The target is YfcL, a protein from Gammaproteobacteria, and the sequence used here may be just one domain of it. Its binding site is mostly helical and mixes nonpolar patches with charged side chains, most of them acidic.

Target sequence: MNMIQQYEEKLSCLIDQMVETASDDELFAGGYLRGHISLSAAECELNGIASIDVMKEAVDTSIAQAQSELTPADQLIVKDMWQQLQSRTSV

Starting minibinder, 72 residues: PSSAEQAKERILELVDLIKSEELKEELKDDLKEADEIVKEYEKAENKLEKLELMEELMDIFRHIREVVLENQ

In silico complex, binder last:
């Protein structure tokens, strides 16, 4: 398992742990964020990228491109969750 | 309305902007699957099941959005 795949799995496990006490809005944010993480990891692998920092930037870009789908409140929940996940998985 | 229902409504608005009936037909099964997943999400009581359903829903929405945007 390469570095990108290992990071994606770590993020996914943390999201699974957070949802045990999550509100409905946080469950939505968790699934939304996992989708963006999966897309960004796949794009990194297609491009031969192994940098975690580049993957994090791809996730940021992916969320930004899609955020008009979300209410302002949900945008904040997603961004806060993403920051929290990054903090808990710092290299 | 739930966040899932709100996101579905915004995706439906994007699809309604498509002029091509061929593209709408290509997305028909994806839209039907998305609607079914939203219904399953709202009925589910298990939080991990809800998370999995939401992830599936977001993957479908991402695909629909990509098709719509590539043909704008």
């Amino acid at each position: 398992m390469n570095m990108i795949q290992q990071y994606e799995e770590k993020l996914s496990c943390l999201i699974d742990q957070m949802v045990e006490t999550a509100s409905d809005d946080e469950l939505f944010a968790g699934g939304y964020l996992r989708g963006h993480i999966s897309l960004s990891a796949a794009e990194c692998e297609l491009n031969g990228i192994a940098s975690i920092d580049v993957m994090k930037e791809a996730v940021d870009t992916s969320i930004a491109q899609a955020q008009s789908e979300l209410t302002p409140a949900d945008q904040l929940i997603v961004k806060d969750m993403w920051q929290q996940l990054q903090s808990r998985t710092s290299v | 309305p739930s966040s899932a229902e709100q996101a579905k409504e915004r995706i439906l608005e994007l699809v309604d902007l498509i002029k091509s009936e061929e593209l709408k037909e290509e997305l028909k099964d994806d839209l039907k699957e998305a609607d079914e997943i939203v219904k399953e999400y709202e009925k589910a009581e298990n939080k991990l099941e809800k998370l999995e359903l939401m992830e599936e829903l977001m993957d479908i929405f991402r695909h629909i959005r990509e098709v719509v945007l590539e043909n704008q």

The binder starts with helix 3 lying across target residues that include Val19, Phe28, Tyr32 and Arg34, while helix 1 reaches the target's Asp25, Phe28 and Glu69. All structures and changes in binding described here come from computation, not experiment. Each variant is made from the best design so far and compared with it.

Q: What happens with L17R in helix 1 and R65F in helix 3?

A: The pair is predicted to be helpful and is carried forward. Binder Arg65 lay against target Ala66 and formed a salt bridge with Glu69, whereas Phe65 rests its ring on Glu69. Binder position 17 has no steady contact before or after, and Ser3 gains hydrogen bonds to target Asp24. Aromatic packing may suit this spot, but neither substitution can be credited alone.

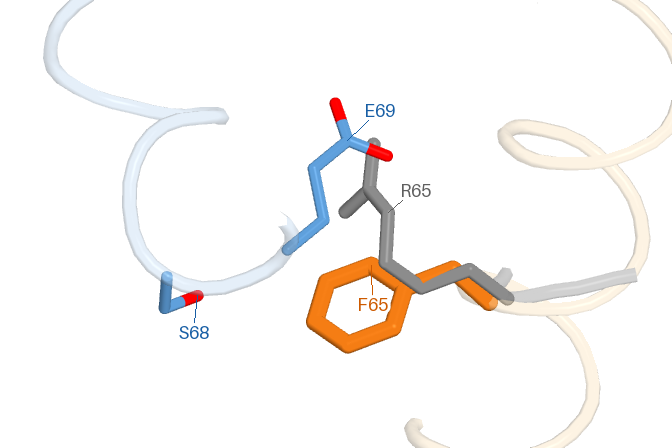
R65F near target Ser68 and Glu69, with the old binder laid onto the new pose, the old side chain gray, the new one orange and target residues blue. In every panel, a dashed line is a polar contact in that particular model; the text counts only contacts that most of the models share.

Q: How does the binder respond to S3P in helix 1 and E42N in helix 2?

A: This variant is predicted to be very harmful. Binder Ser3 had hydrogen-bonded to target Asp24 and Asp25 and touched Phe28, while binder Glu42 had no steady partner. Proline cannot donate those bonds, but the variant cannot be placed reliably on the target, so the cause remains open.

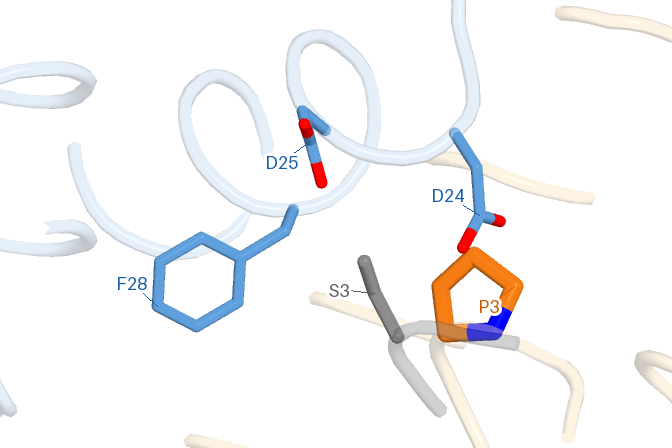
S3P laid onto the earlier pose, beside target Asp24, Asp25 and Phe28.

Q: What does R62I in helix 3 do by itself?

A: It is predicted to stabilize the complex greatly, and it is kept. Binder Arg62 only grazed target Tyr32, Gly35 and His36, but Ile62 settles against Gly35 and His36. Glycine leaves a shallow hollow on a helix, which a compact nonpolar side chain probably fills better than a long, charged one. Binder Arg17 also gains a salt bridge to target Glu69.

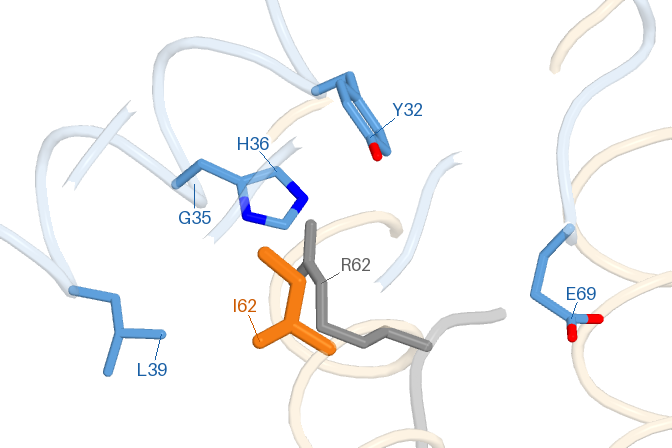
R62I among target Tyr32, Gly35, His36, Leu39 and Glu69.

Q: What follows from L14K in helix 1 together with F65Y?

A: Strong destabilization is predicted. Binder Leu14 had only brushed target Glu69, while Lys14 forms a salt bridge with it and a hydrogen bond with Ser68. Binder Tyr65 keeps the ring's packing and bonds to the backbone of target Gln65. Meanwhile, binder Ser3 and Arg10 lose bonds to target Asp24 and Glu69, respectively. The new polar contacts may not repay those losses and the cost of shedding water.

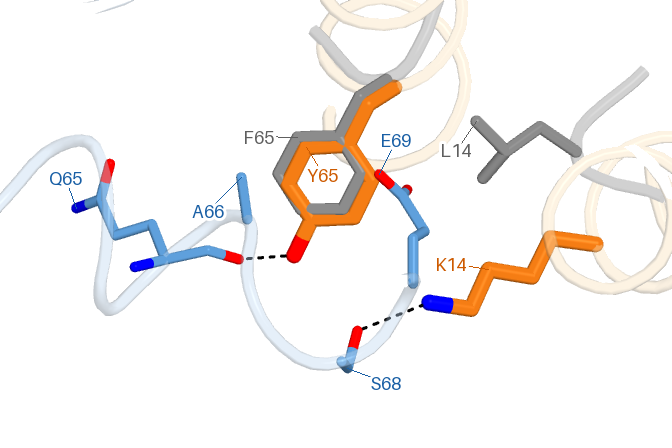
F65Y and L14K with target Gln65, Ala66, Ser68 and Glu69.

Q: How do L51V and F61L, both in helix 3, fare?

A: They are predicted to be very harmful. Binder Leu51 had nestled among target Ile15, Val19, Gly30 and Arg34, and binder Phe61 lay on target Glu69. The pose changes, taking Val51 to target Phe28, Gly31 and Tyr32, and Leu61 to target Leu39. Shrinking both side chains may remove the fit that held the helix in place.

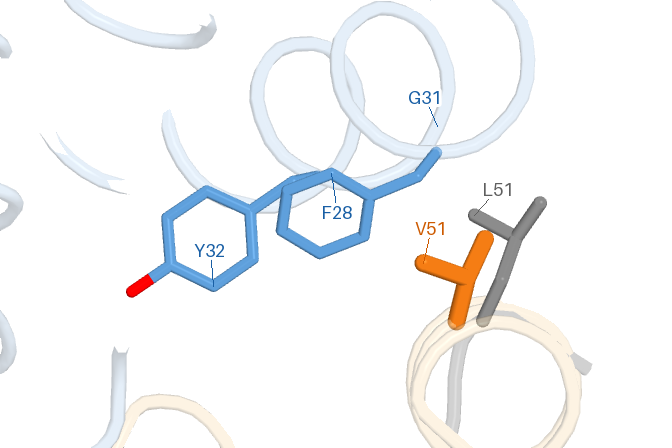
L51V by target Phe28, Gly31 and Tyr32, with the old binder laid onto the new pose.

Q: What about L51A with M58R, also in helix 3?

A: This pair is predicted to be harmless but offers no gain, so it is not kept. In a different pose, Ala51 leaves the leucine's pocket for target Phe28 and Gly31. Binder Met58 had covered target Phe28, Gly31 and Tyr32, while Arg58 hydrogen-bonds to target Ser38 and lies against Gly35 and the like-charged Arg34. The new arrangement may compensate for the old, so neither substitution is shown to be tolerated in the original pose.

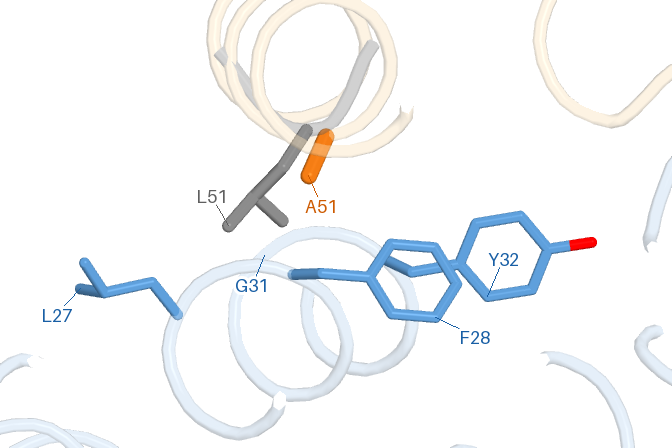
L51A by target Leu27, Phe28, Gly31 and Tyr32, with the old binder laid onto the new pose.

Q: What is the effect of E55D and F61N in helix 3?

A: The variant is predicted to destabilize the complex severely. Binder Glu55 had formed a salt bridge with target Arg34, but the shorter Asp55 finds no lasting partner in the altered pose. Binder Asn61 merely skims target Leu39, where the ring had rested on Glu69. Lost reach, lost aromatic surface or both could be responsible.

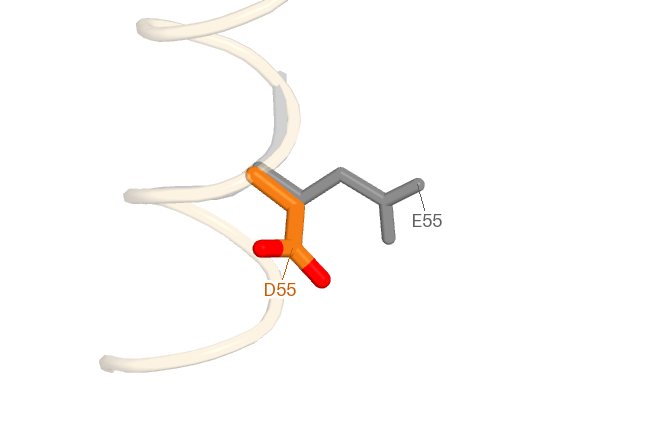
E55D with the old binder laid onto the new pose and no target residue near enough to draw.

Q: How does Y41E in helix 2 perform alongside F65N?

A: It is predicted to be a very harmful combination. Binder Tyr41 had hydrogen-bonded to target Asp24, but the binder shifts and Glu41 ends up near the like charge of target Glu69. Binder Asn65 gives up the ring's contacts with target Gln65, Ala66 and Glu69 and hardly reaches Ala42 and Leu46. Repulsion and lost packing plausibly both contribute.

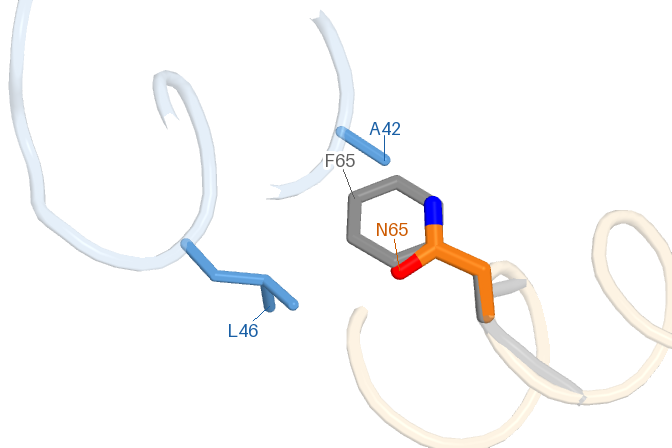
F65N near target Ala42 and Leu46, with the old binder laid onto the new pose.

Q: What comes of L14H with M58W?

A: The complex is predicted to be much less stable. Binder Trp58 retains the methionine's contacts with target Phe28, Gly31 and Tyr32, adds Glu69 and Leu70, and bonds to the Phe28 backbone. Binder His14 has no steady contact, Arg17 loses its salt bridge, and Ser3 loses its bonds to target Asp24. The bulky indole may gain contacts at the expense of helix 1, although its effect is not isolated.

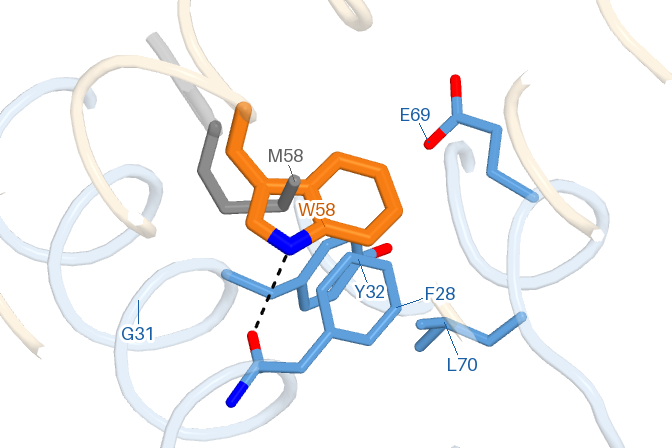
M58W among target Phe28, Gly31, Tyr32, Glu69 and Leu70.

Q: What if helix 3 carries M54L and F65V?

A: These substitutions are predicted to do considerable harm. The binder repositions, so Leu54 meets target Tyr32 instead of the methionine's partners, Phe28 and Gly31. Binder Val65 lands on target Ala42 and Leu46, away from the patch around Glu69. Both remain nonpolar, which suggests that shape and reach matter as well as hydrophobicity.

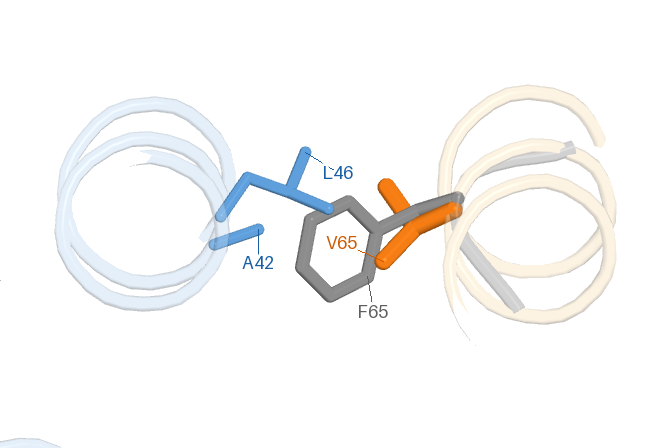
F65V against target Ala42 and Leu46, with the old binder laid onto the new pose.

Q: How do R17I and L51K affect the complex?

A: They are predicted to destabilize it greatly. In a changed pose, binder Ile17 touches target Leu46, and the salt bridge to Glu69 is gone. Binder Lys51 lies along target Leu27, Phe28 and Gly31. A positive charge probably fits poorly in the leucine's former pocket, which is largely nonpolar and bordered by target Arg34, though the lost bridge may count too.

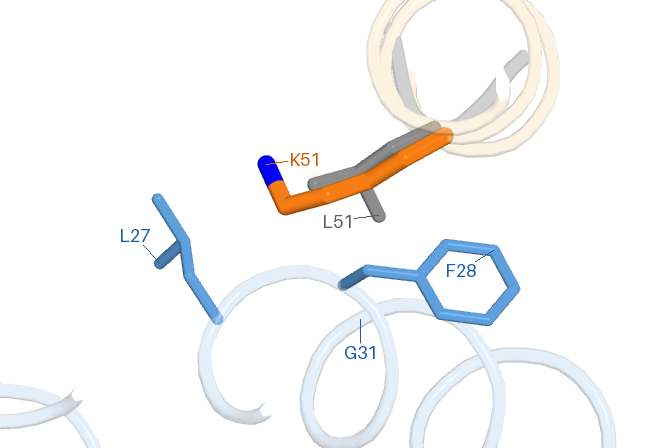
L51K by target Leu27, Phe28 and Gly31, with the old binder laid onto the new pose.

Q: What results from R10F and R17A in helix 1?

A: The pair is predicted to be harmful. Binder Phe10 trades the arginine's hydrogen bond to the target Glu69 backbone for packing against Phe28, Leu70 and Thr71. Binder Ala17 has no steady contact, so both polar links to Glu69 disappear. The added nonpolar surface apparently does not make up for them.

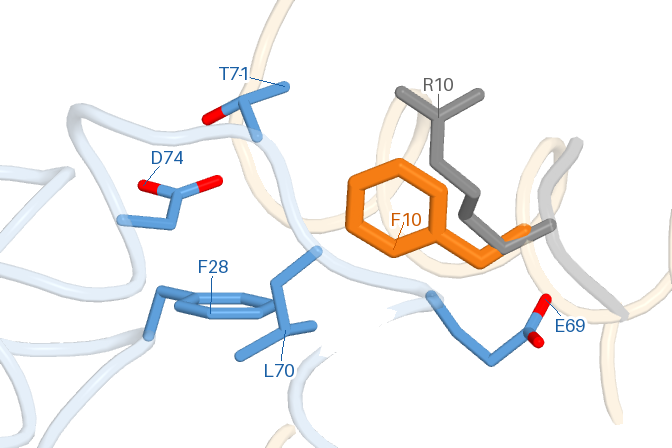
R10F with target Phe28, Glu69, Leu70, Thr71 and Asp74.

Q: What does S3A do alone?

A: It is predicted to destabilize the complex. Binder Ala3 still touches target Asp24 and Phe28 and keeps its backbone hydrogen bond to Asp24. The serine hydroxyl's bonds to target Asp24 and Asp25 vanish, and a lone methyl group probably offers too little in exchange.

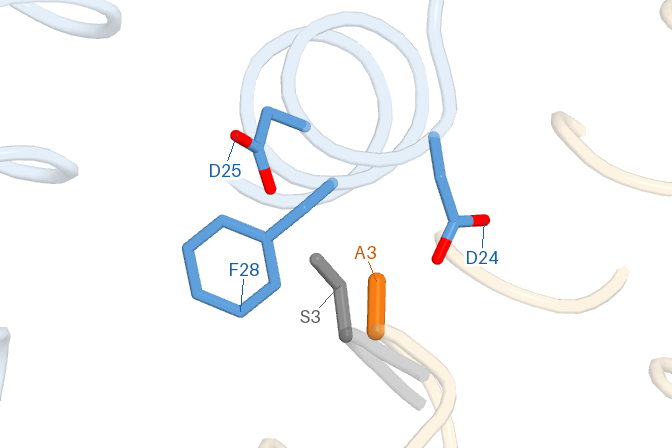
S3A beside target Asp24, Asp25 and Phe28.

Q: How does S3P fare when paired with R10M?

A: This variant is predicted to be helpful and becomes the best design so far. Binder Pro3 sits against target Asp24 and Phe28 without the serine's hydrogen bonds. Binder Met10 exchanges a bond to the target Glu69 backbone for contact with Phe28 and Leu70, and binder Phe61 gains target Tyr32. Better nonpolar coverage may outweigh the lost bonds. The earlier S3P variant had a different partner substitution and lacked Ile62, so proline's effect cannot be judged apart from its context.

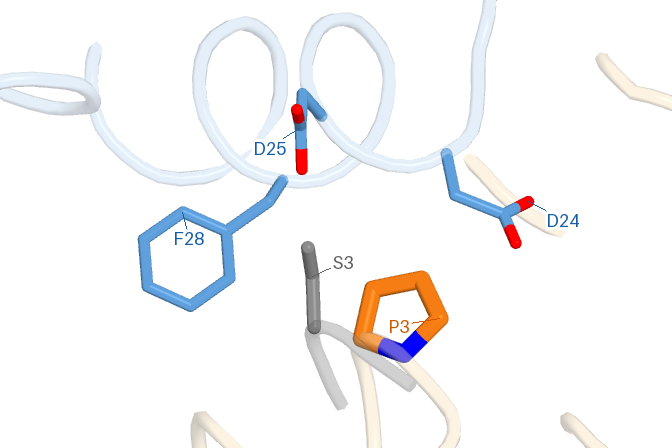
S3P next to target Asp24, Asp25 and Phe28.

Q: What happens with K47V and L48F, early in helix 3?

A: A large loss of stability is predicted. Binder Lys47 had lain across target Val19 and Leu27 and bonded to the Ala22 backbone, while binder Leu48 touched target Asp16 and Val19. Valine cannot supply that side-chain bond, and phenylalanine might crowd its neighbours, but no dependable pose emerges to support either explanation.

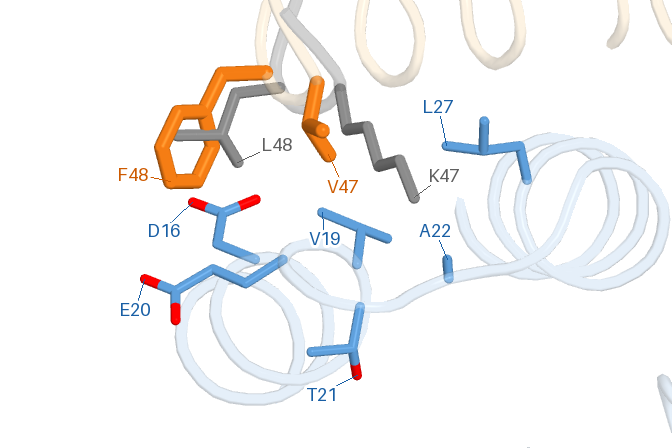
K47V and L48F laid onto the earlier pose, near target Asp16, Val19, Ala22 and Leu27.

Q: What do two tyrosines, R17Y and L51Y, bring?

A: They are predicted to be very harmful. Binder Tyr17 only grazes target Glu69, losing the salt bridge. Binder Tyr51 keeps target Ile15 and Val19, adds Leu27 and hydrogen-bonds to Arg34, but no longer covers Gly30. Binder Met54 also loses target Gly31, hinting that the larger ring keeps helix 3 from seating closely.

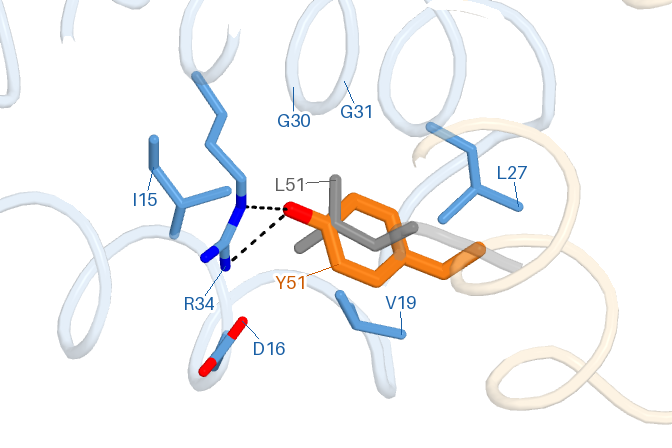
L51Y among target Ile15, Val19, Leu27, Gly30, Gly31 and Arg34.

Q: How does the design respond to A7S in helix 1 plus F61L?

A: Severe destabilization is predicted. Binder Ala7 was only in glancing contact with target Phe28, whereas binder Phe61 spanned target Tyr32, Ala66 and Glu69. The variant's placement is too uncertain to read new contacts. Both variants containing F61L fare badly, which points toward the ring without isolating it.

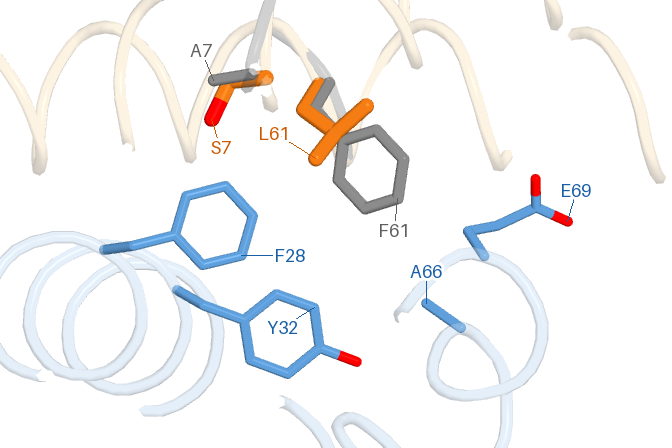
F61L and A7S laid onto the earlier pose, with target Phe28, Tyr32, Ala66 and Glu69.

Q: What is the effect of Y41F alone?

A: It is predicted to be harmless, with no real gain, and tyrosine stays. Either ring just brushes target Leu27. Binder Tyr41 had already lost its bond to target Asp24 when Pro3 and Met10 arrived, so its hydroxyl probably has little left to contribute.

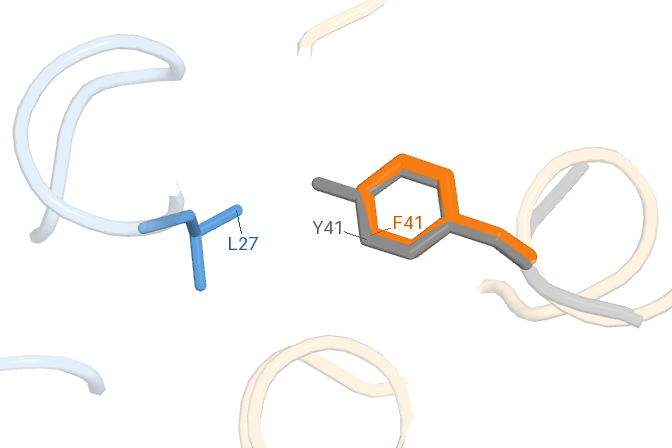
Y41F beside target Leu27.

Q: What follows from R17E with F65R?

A: The pair is predicted to be highly harmful. Binder Glu17 loses the salt bridge to target Glu69, whose charge it now shares. Binder Arg65 makes its own bridge to Glu69 and keeps target Ala66 but drops Gln65, while binder Phe61 loses target Tyr32 and Ala66. Relocating the positive charge apparently cannot replace a salt bridge combined with aromatic packing.

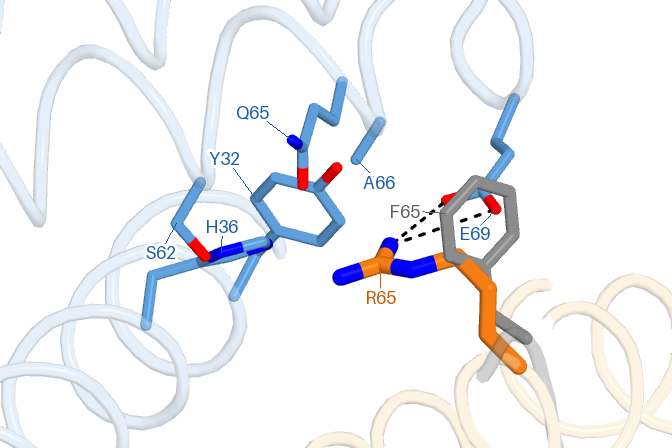
F65R with target Tyr32, His36, Ser62, Gln65, Ala66 and Glu69.

The best design overall carries S3P, R10M, L17R, R62I and R65F. It is predicted to form a much more stable complex than the starting design, and its interface is modelled with confidence.

Final sequence: PSPAEQAKEMILELVDRIKSEELKEELKDDLKEADEIVKEYEKAENKLEKLELMEELMDIFIHIFEVVLENQ

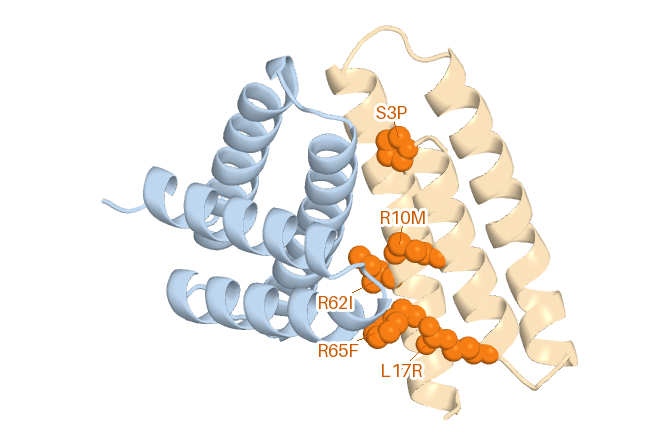
The final complex, with the target pale blue, the binder pale orange and side chains that differ from the start as orange spheres.

The predictions favor a binder whose helix 3 lays closely fitted nonpolar side chains along the target. Binder Leu51 occupies the pocket by target Ile15 and Val19, binder Met54 and Met58 cover target Phe28 and Gly31, and binder Ile62 covers target Gly35 and His36. That isoleucine is the only gain traced to a single substitution. Phenylalanines at binder positions 61 and 65 extend the packing over target Ala66 and Glu69, while Pro3 and Met10 together are favored around target Phe28.

Around this core, the favored design pairs binder Arg17 with target Glu69 and binder Glu55 with target Arg34, and holds binder Lys47 and Leu48 against target Val19. Mostly on the evidence of paired substitutions, the predictions argue against removing the positive charge at binder position 17, shrinking the rings at 61 and 65 or making them polar, adding bulk at 51 or 58, and placing lysine at 51. They favor preserving the fit of both helices over adding local contacts that disturb it.